Mutating a Nanobody at Its Interface with ClpS

The target is the bacterial ATP-dependent Clp protease adapter protein ClpS: MSQESDHGSGDGLALQEAQPKVKRPPLYKVMLLNDDFTPMEFVVHVLMLFFGMNEEKATQVMLHVHTRGVGVCGVFSKDVAETKVQQVNAHARQNQHPLLCTMEEA

The starting binder is a nanobody: DVQLVESGGGLVQPGGSLRLSCAASGFTSSIIVMGWFRQAPGKEREFIGAIWVDDGSTYYEVSEKGRFTISRDNSKNTLYLQMNSLRPEDTAVYYCAAGSRVTPHSRRNYWGQGTLVTVSS

Backbone model:
């Protein structure tokens, strides 16, 4: 468990690099971008449906996106984050809203 | 570059109607939506509704559904806002806007200068 080589490329002697003995997979932030053309109620709906927020929390995050231009919806493993991004963007397109969801390494 | 000019604002009595126009020029292929916003004194700018440039479909903030109608005349490159059953709380500066997609992950908005609508008895 604690014997992970962190970044050694074939040398096999990962004794005391600064890396932890177990390398963790990177996590990803999933974010919404403000566009001003997507109704606020739709943004709240998306946050509740895909990110499990209650109405109060979803409203707070929606207002943050509106005022700051971008807001973090959650932090996930790479595969989960990719799924969330795809689901949100597909849902927005199906409802004919220009809302854009994206991700970046946390 | 993209320029938007609103017109048609003025003084109107409660219960009346008004049609705003927005003349658009300099459009690029990156413009995906056009819409209407308003800002009452001391309040934040409020989204009213928008129209997709490619297919003309419309969508509205739920609270405005039924009283306001957005349409576009492609031959004149003009966006319209038909406002009916006007109320004093509709008093605001009304803005035309266009939203672009410069890349899949970024957006840019273009704004007109606004036209004042006053609803007063």
């Amino acid at each position: 468990m604690s014997q992970e080589s962190d970044h050694g490329s074939g040398d096999g002697l990962a004794l005391q690099e600064a890396q932890p003995k177990v390398k963790r997979p990177p996590l990803y932030k999933v974010m919404l971008l403000n566009d001003d053309f997507t109704p606020m109620e739709f943004v709240v709906h998306v946050l509740m449906l895909f990110f499990g927020m209650n109405e109060e929390k979803a409203t707070q995050v929606m207002l943050h996106v509106h005022t700051r231009g971008v807001g973090v919806c959650g932090v996930f493993s790479k595969d989960v984050a990719e799924t969330k991004v795809q689901q949100v963007n597909a849902h927005a397109r199906q409802n004919q809203h220009p809302l854009l969801c994206t991700m970046e390494e946390a | 570059d993209v320029q938007l000019v609103e017109s048609g604002g003025g003084l109107v009595q409660p219960g009346g109607s008004l049609r705003l126009s927005c003349a658009a020029s300099g459009f690029t292929s990156s413009i995906i939506v056009m819409g209407w916003f308003r800002q009452a004194p001391g309040k934040e700018r409020e989204f009213i509704g928008a129209i997709w440039v490619d297919d003309g479909s419309t969508y509205y903030e739920v609270s405005e559904k039924g009283r306001f109608t957005i349409s576009r005349d492609n031959s004149k490159n003009t966006l319209y806002l038909q406002m009916n059953s006007l109320r004093p709380e509709d008093t605001a500066v009304y803005y035309c806007a266009a939203g672009s997609r410069v890349t899949p992950h970024s957006r840019r908005n273009y704004w007109g200068q606004g036209t004042l609508v006053t609803v007063s008895s």

The site on ClpS consists mainly of two loops, Asn34 to Phe37 and Gln96 to Leu100, bordered by strand residues Leu33 and Thr102 and helix residue Arg93. Numbering is sequential along each chain and follows no antibody scheme. Residues are the binder's unless assigned to the target. All structures and binding outcomes are computational predictions, not measured in experiments. Each step mutates the current lead, initially the starting nanobody, and is compared with it.

1. S106W+N109W places two tryptophans in CDR3, where Ser106 has no steady contact and Asn109 hydrogen-bonds to target Asp36. The calculation strongly disfavors the pair, and the lead stands. No reliable binding pose emerges; excess bulk is a possible cause, at either position.

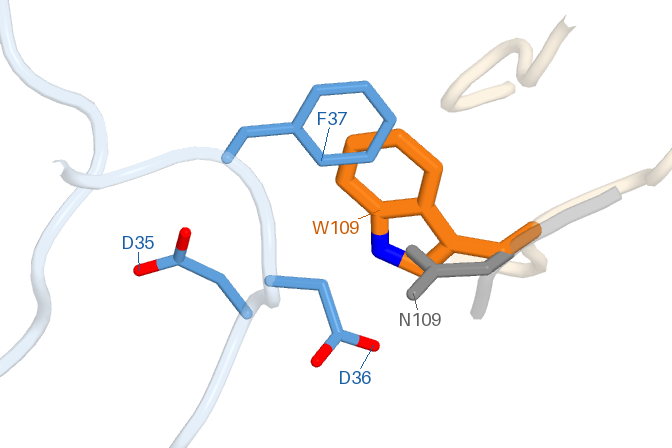
N109W is overlaid on the earlier pose, with the old side chain gray, the new one orange and target Asp35, Asp36 and Phe37 blue. Only one of the repeated predictions is pictured each time, with dashes for its possible hydrogen bonds; the text counts only contacts that most of the models share.

2. G35A+A97F enlarges Gly35 in CDR1, which grazes target Phe37, and Ala97 in CDR3, which rests against it. By the model, this variant is far less likely to bind, and it is dropped. Its placement is uncertain, but the larger residues may fill space that the target's ring needs.

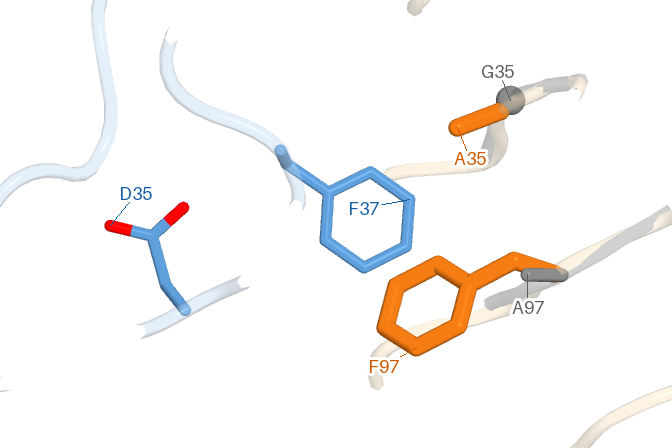
A97F and G35A are overlaid on the earlier pose beside target Asp35 and Phe37.

3. Y59L+N109K replaces Asn109, the partner of target Asp36, and CDR2's Tyr59, which contacts target Phe37, Pro39 and His97 and hydrogen-bonds to that phenylalanine's backbone. The variant underperforms badly in silico and has no dependable pose. Disturbing both hydrogen bonds at once may be too costly.

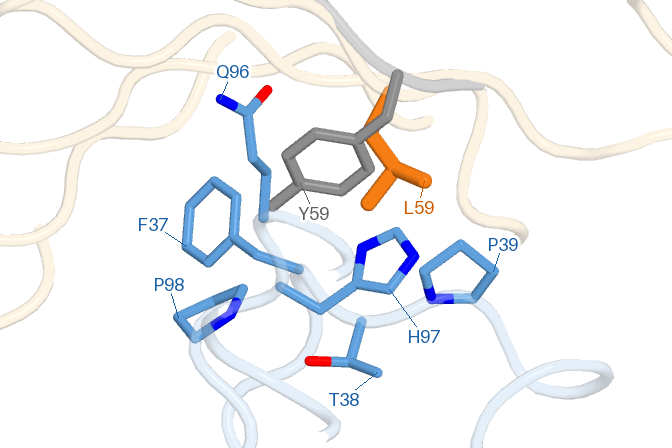
Y59L is overlaid on the earlier pose near target Phe37, Pro39 and His97.

4. I32F+N109L alters Ile32 in CDR1, which brushes target Pro98, and again replaces the amide bonded to target Asp36. The mutations are expected to hurt greatly, so the starting design remains the lead. The model cannot place the variant confidently; leucine plausibly suits the acidic loop poorly because its side chain cannot hydrogen-bond.

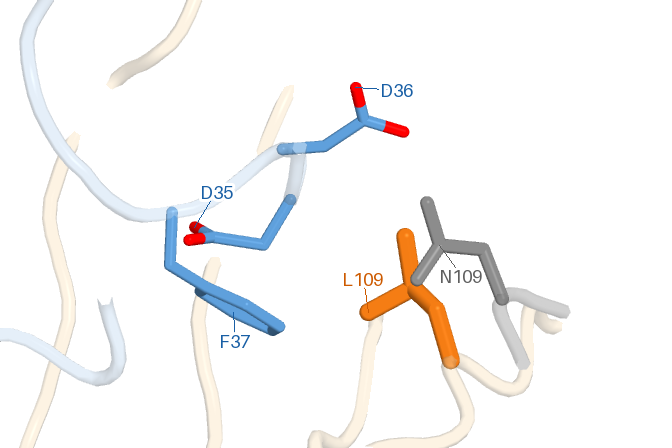
N109L is shown with target Asp35, Asp36 and Phe37.

5. G99L+N109D changes two CDR3 residues: Gly99, which scarcely reaches target Phe37, and Asn109, bonded to target Asp36. The variant is expected to be a much stronger binder and becomes the current lead. Leu99 lies against target Asp35, Phe37 and Pro98. Asp109 contacts target Asp35 and Asp36 and hydrogen-bonds to the latter's backbone, despite the nearby like charge. Leucine probably fills a gap between the two target loops, although neither mutation is tested alone.

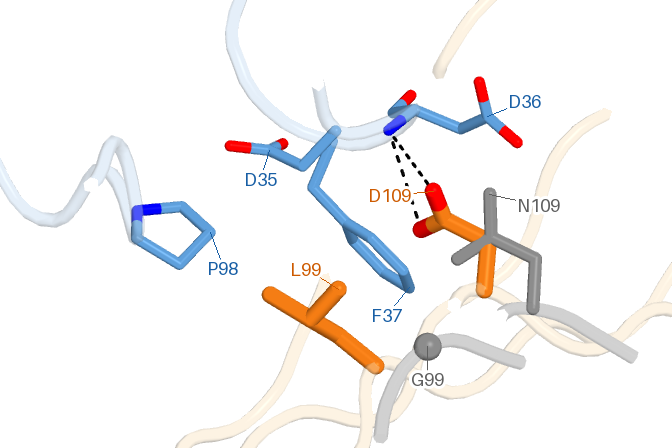
N109D and G99L are shown with target Asp35, Asp36, Phe37 and Pro98.

6. H105D+D109R replaces CDR3's His105, hydrogen-bonded to target Thr102, and Asp109, bonded to the backbone of target Asp36. The calculation disfavors the pair, and it is set aside. Arg109 forms a salt bridge with target Asp36 but loses the backbone bond, while Asp105 only skims target Leu33 and Leu100. Asp55 also loses its salt bridge to target Arg93. These losses apparently outweigh the new charge pairing.

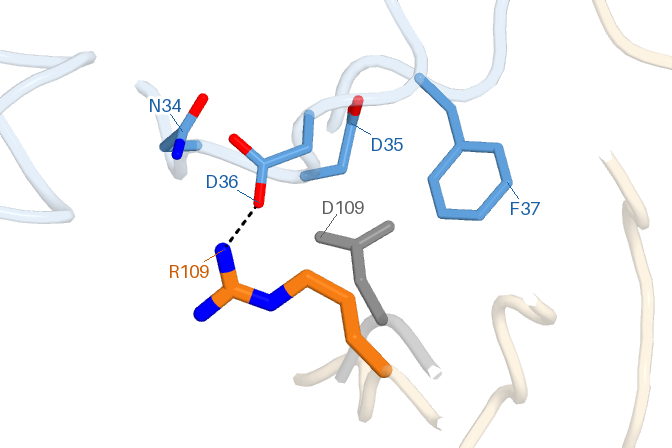
D109R is shown beside target Asn34 through Phe37.

7. W52F+D109K shrinks CDR2's Trp52, which covers target Arg93, Gln96, His97 and Pro98, and reverses the charge beside target Asp36. The result is expected to be a much weaker binder. Phe52 keeps those contacts except target Arg93. Lys109 trades the backbone bond for a salt bridge to target Asp36, and framework Trp111 loses its hydrogen bond to that aspartate. Hydrogen-bond geometry may matter more here than opposite charge.

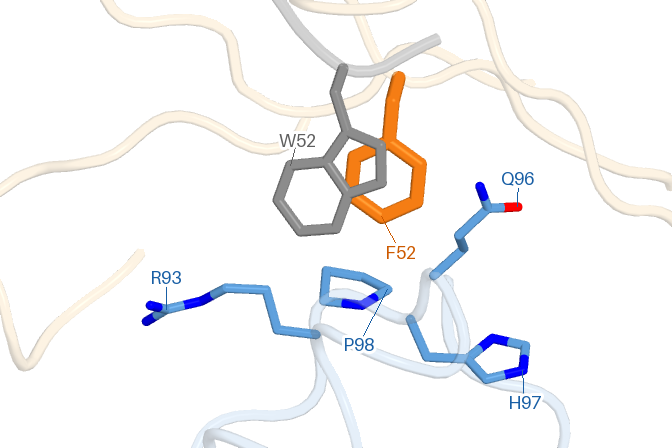
W52F is shown with target Arg93, Gln96, His97 and Pro98.

8. H105N+R107H exchanges His105, bonded to target Thr102, and its CDR3 neighbor Arg107, which leans on target Leu100. This variant outperforms in silico and becomes the current lead. Asn105 preserves the hydrogen bond, while His107 contacts target Leu33, Asp35 and Leu100 and bonds to the backbone of target Asn34. Arg101 now reaches target Leu100 and bonds to the backbone of target Pro98. The shorter side chains may let CDR3 settle more closely.

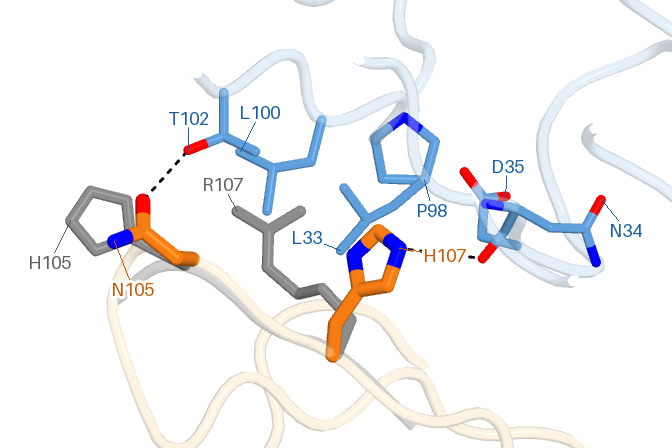
R107H and H105N are shown with target Leu33, Asn34, Asp35, Leu100 and Thr102.

9. Y59T+A98N shortens Tyr59, now resting on target Gln96, and enlarges CDR3's Ala98, in marginal contact with target Phe37. Binding is far less likely, by the model, and the lead stays. Without a trustworthy pose, lost aromatic packing cannot be distinguished from crowding at the base of CDR3.

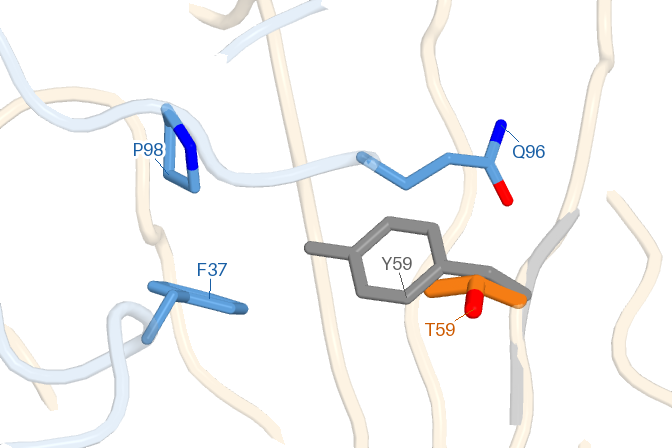
Y59T is overlaid on the earlier pose near target Phe37, Gln96 and Pro98.

10. H107M+D109H replaces the residues bonded to the backbone of target Asn34 and Asp36, respectively. The pair is strongly disfavored by the calculation. Met107 loses that bond and the contact with target Leu33. His109 keeps its backbone bond, but Trp111 no longer bonds to target Asp36. A thinner polar network along this loop may explain the result, despite gains elsewhere.

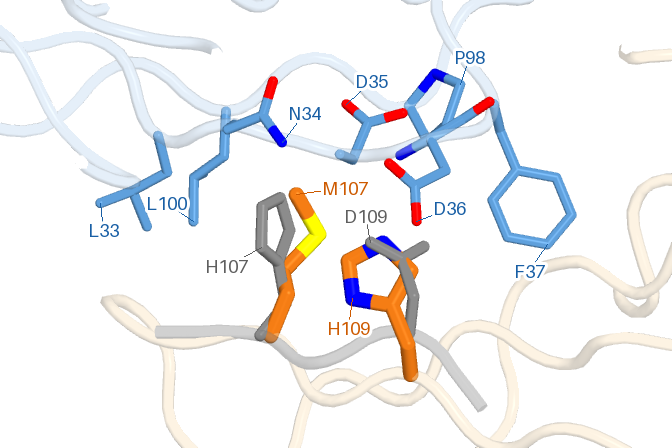
D109H and H107M are shown with target Leu33 through Phe37, Pro98 and Leu100.

11. W52F+H107R revisits Trp52, against target Arg93 and Gln96 to Pro98, and reverts His107, against target Leu33 to Asp35 and Leu100. The variant performs about equally in silico, and the lead is retained. Phe52 keeps the same partners, whereas Arg107 touches only target Leu100 and Arg101 loses its contacts. Unless the mutations offset each other, both seem tolerable, which points toward Lys109 for the loss in step 7 and cautions against crediting His107 alone in step 8.

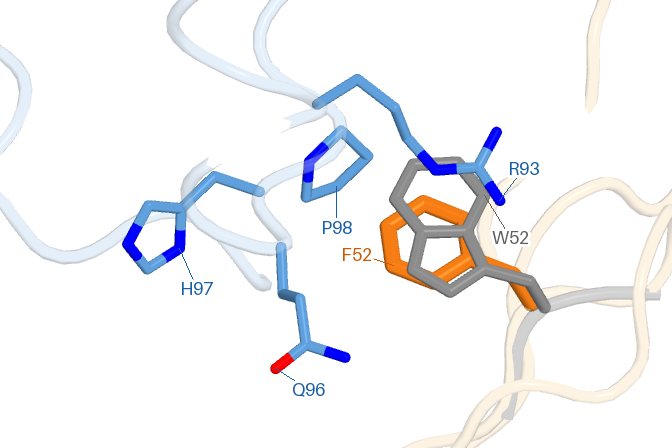
W52F is shown against target Arg93 and Gln96 through Pro98.

12. D54N+A97K neutralizes CDR2's Asp54, salt-bridged to target Arg93, and lengthens Ala97 beside target Phe37. Together they are expected to hurt substantially. Asn54 has no steady contact. Lys97 gains a salt bridge to target Asp36 and a bond to the backbone of target Asp35, but Asp109 loses its own backbone bond. The new interactions seem a poor exchange for the old.

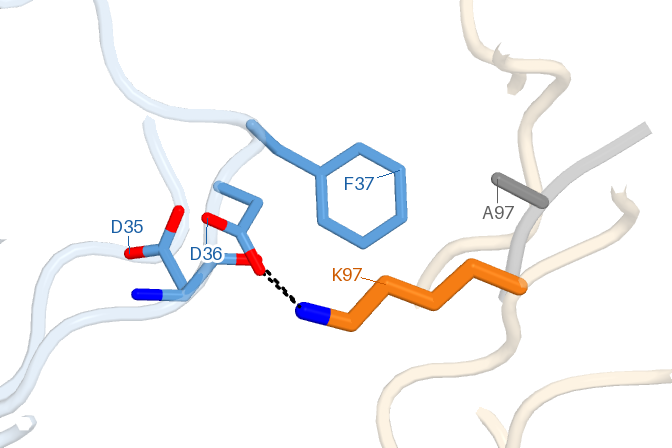
A97K is shown with target Asp35, Asp36 and Phe37.

13. V33L+T58I modifies CDR1's Val33, which touches target Phe37, and CDR2's Thr58, at the fringe of target Gln96. Predicted binding is essentially unchanged, and neither mutation is kept. The binder's Leu33 additionally reaches target Pro98, Ile58 makes no lasting contact, and Leu99 loses touch with target Asp35. The packing appears merely redistributed.

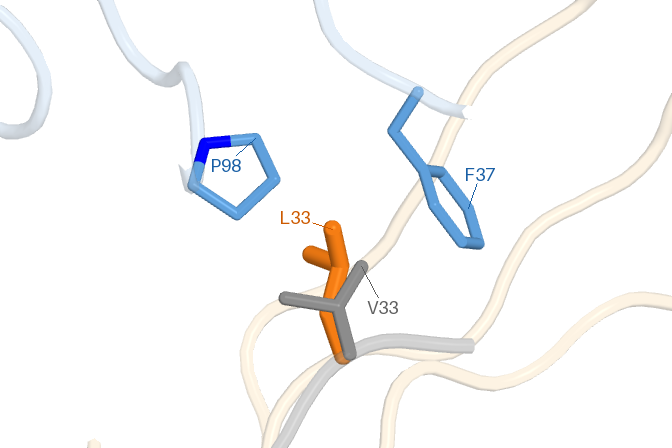
V33L is shown with target Phe37 and Pro98.

14. G35V+R101Y adds a branched side chain at Gly35, near target Phe37, and replaces CDR3's Arg101, which engages target Leu100 and the backbone of target Pro98. The variant underperforms severely in silico and finds no convincing pose. Crowding near the target's ring and loss of the arginine's contacts are both plausible causes.

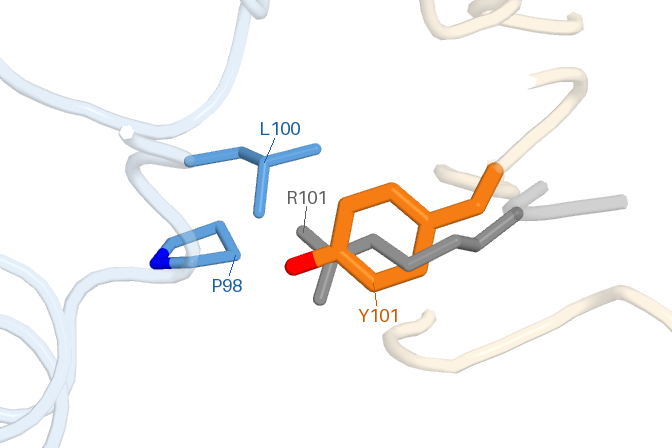
R101Y is overlaid on the earlier pose beside target Pro98 and Leu100.

15. A97F+H107Y introduces larger aromatic residues at Ala97, against target Phe37, and His107, against target Leu33 to Asp35 and Leu100. By the model, binding is much less likely. No pose is well supported, but the resemblance to step 2 suggests that position 97 lacks room for a ring.

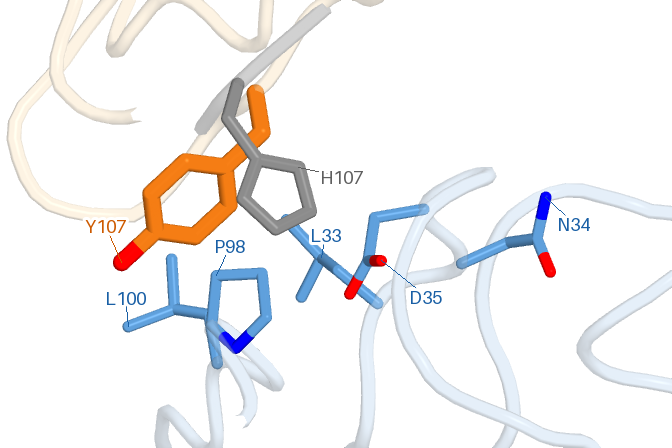
H107Y is overlaid on the earlier pose near target Leu33, Asn34, Asp35 and Leu100.

16. D54R+N105D changes the charge of Asp54, paired with target Arg93, and Asn105, bonded to target Thr102. A much weaker binder is expected. Both interactions disappear: Arg54 has no steady partner, and Asp105 lies near target Glu104. Each mutation probably introduces repulsion between like charges.

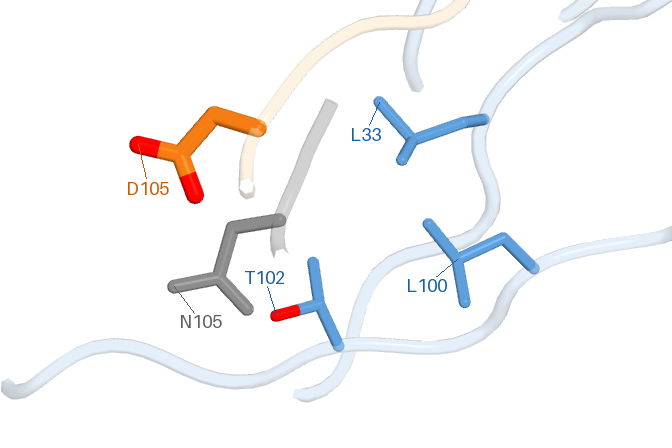
N105D is shown with target Leu33, Leu100 and Thr102.

17. N105L+D109Y replaces the small polar residues bonded to target Thr102 and the backbone of target Asp36. The calculation heavily disfavors the variant and leaves its placement unresolved. Leucine offers no side-chain hydrogen bond, and tyrosine may fit poorly against the acidic loop.

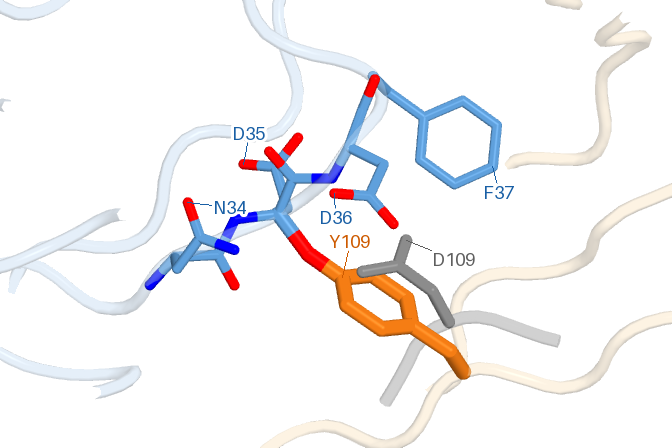
D109Y is shown beside target Asn34 through Phe37.

18. W52L+R101Y alters two neighbors of target Pro98: Trp52, which packs against it, and Arg101, which bonds to its backbone. The combination is expected to hurt greatly, and no credible pose results. Position 52 may need an aromatic face, but R101Y also appears in step 14 and could account for the loss.

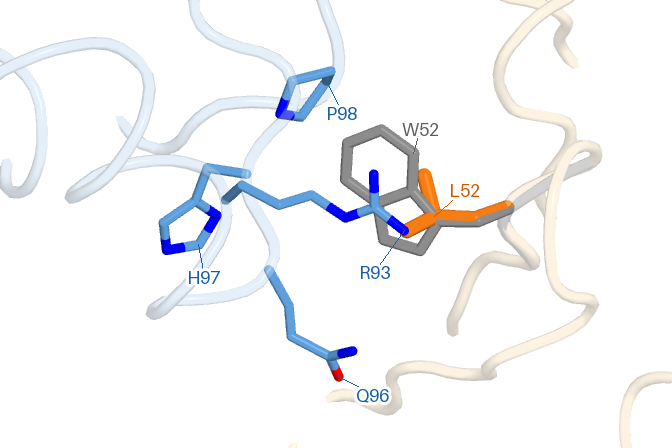
W52L is overlaid on the earlier pose near target Arg93 and Gln96 through Pro98.

19. G35F+D109H puts rings at Gly35, just within reach of target Phe37, and Asp109, against target Asp35 and Asp36. The variant underperforms by a wide margin in silico, so the lead stands. Its contacts cannot be assigned reliably, although the outcome echoes earlier enlargements at both positions.

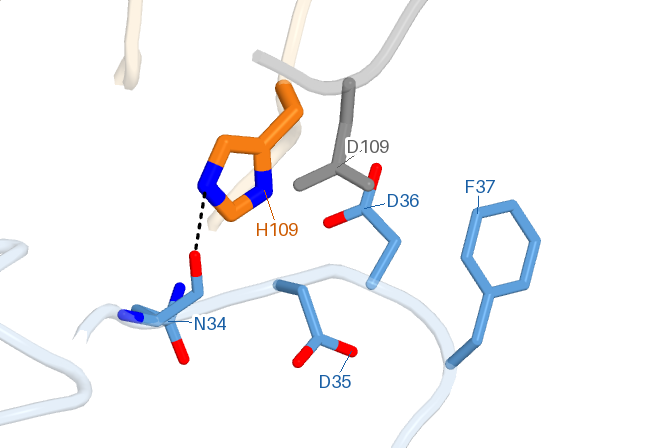
D109H is shown beside target Asn34 through Phe37.

The best design is the lead from step 8, carrying G99L+H105N+R107H+N109D. Its interface is modeled with confidence, and it is expected to be a much stronger binder than the starting nanobody.

Its sequence is: DVQLVESGGGLVQPGGSLRLSCAASGFTSSIIVMGWFRQAPGKEREFIGAIWVDDGSTYYEVSEKGRFTISRDNSKNTLYLQMNSLRPEDTAVYYCAALSRVTPNSHRDYWGQGTLVTVSS

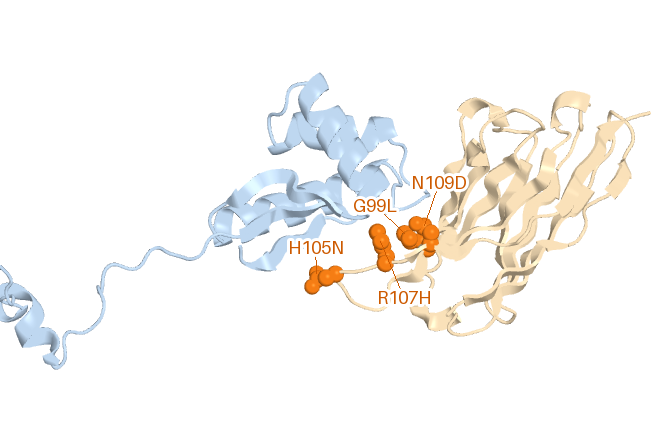
The final complex shows the target in pale blue and the binder in pale orange, with side chains that differ from the start as orange spheres.

The predictions favor a binder that surrounds target Phe37 with nonpolar residues, here the binder's Val33, Phe37, Ala50, Ala97 and Leu99, while keeping positions 35 and 97 small. They favor an aromatic residue at 52 against target Gln96 to Pro98, with Tyr59 alongside, and aspartates at 54 and 55 facing target Arg93. Hydrogen bonds complete the modeled interface: Asn105 and Trp111 reach target Thr102 and Asp36, while Arg101, His107 and Asp109 engage the target's backbone. Arginine also appears tolerable at 107.

The calculation disfavors variants with added bulk at 35 or 97, tyrosine at 101, aspartate at 105, or no acid at 54. It likewise disfavors those with a bulky, nonpolar or positive residue at 109, even when a salt bridge to target Asp36 forms. Because every step pairs two mutations, these preferences for individual positions remain inferences.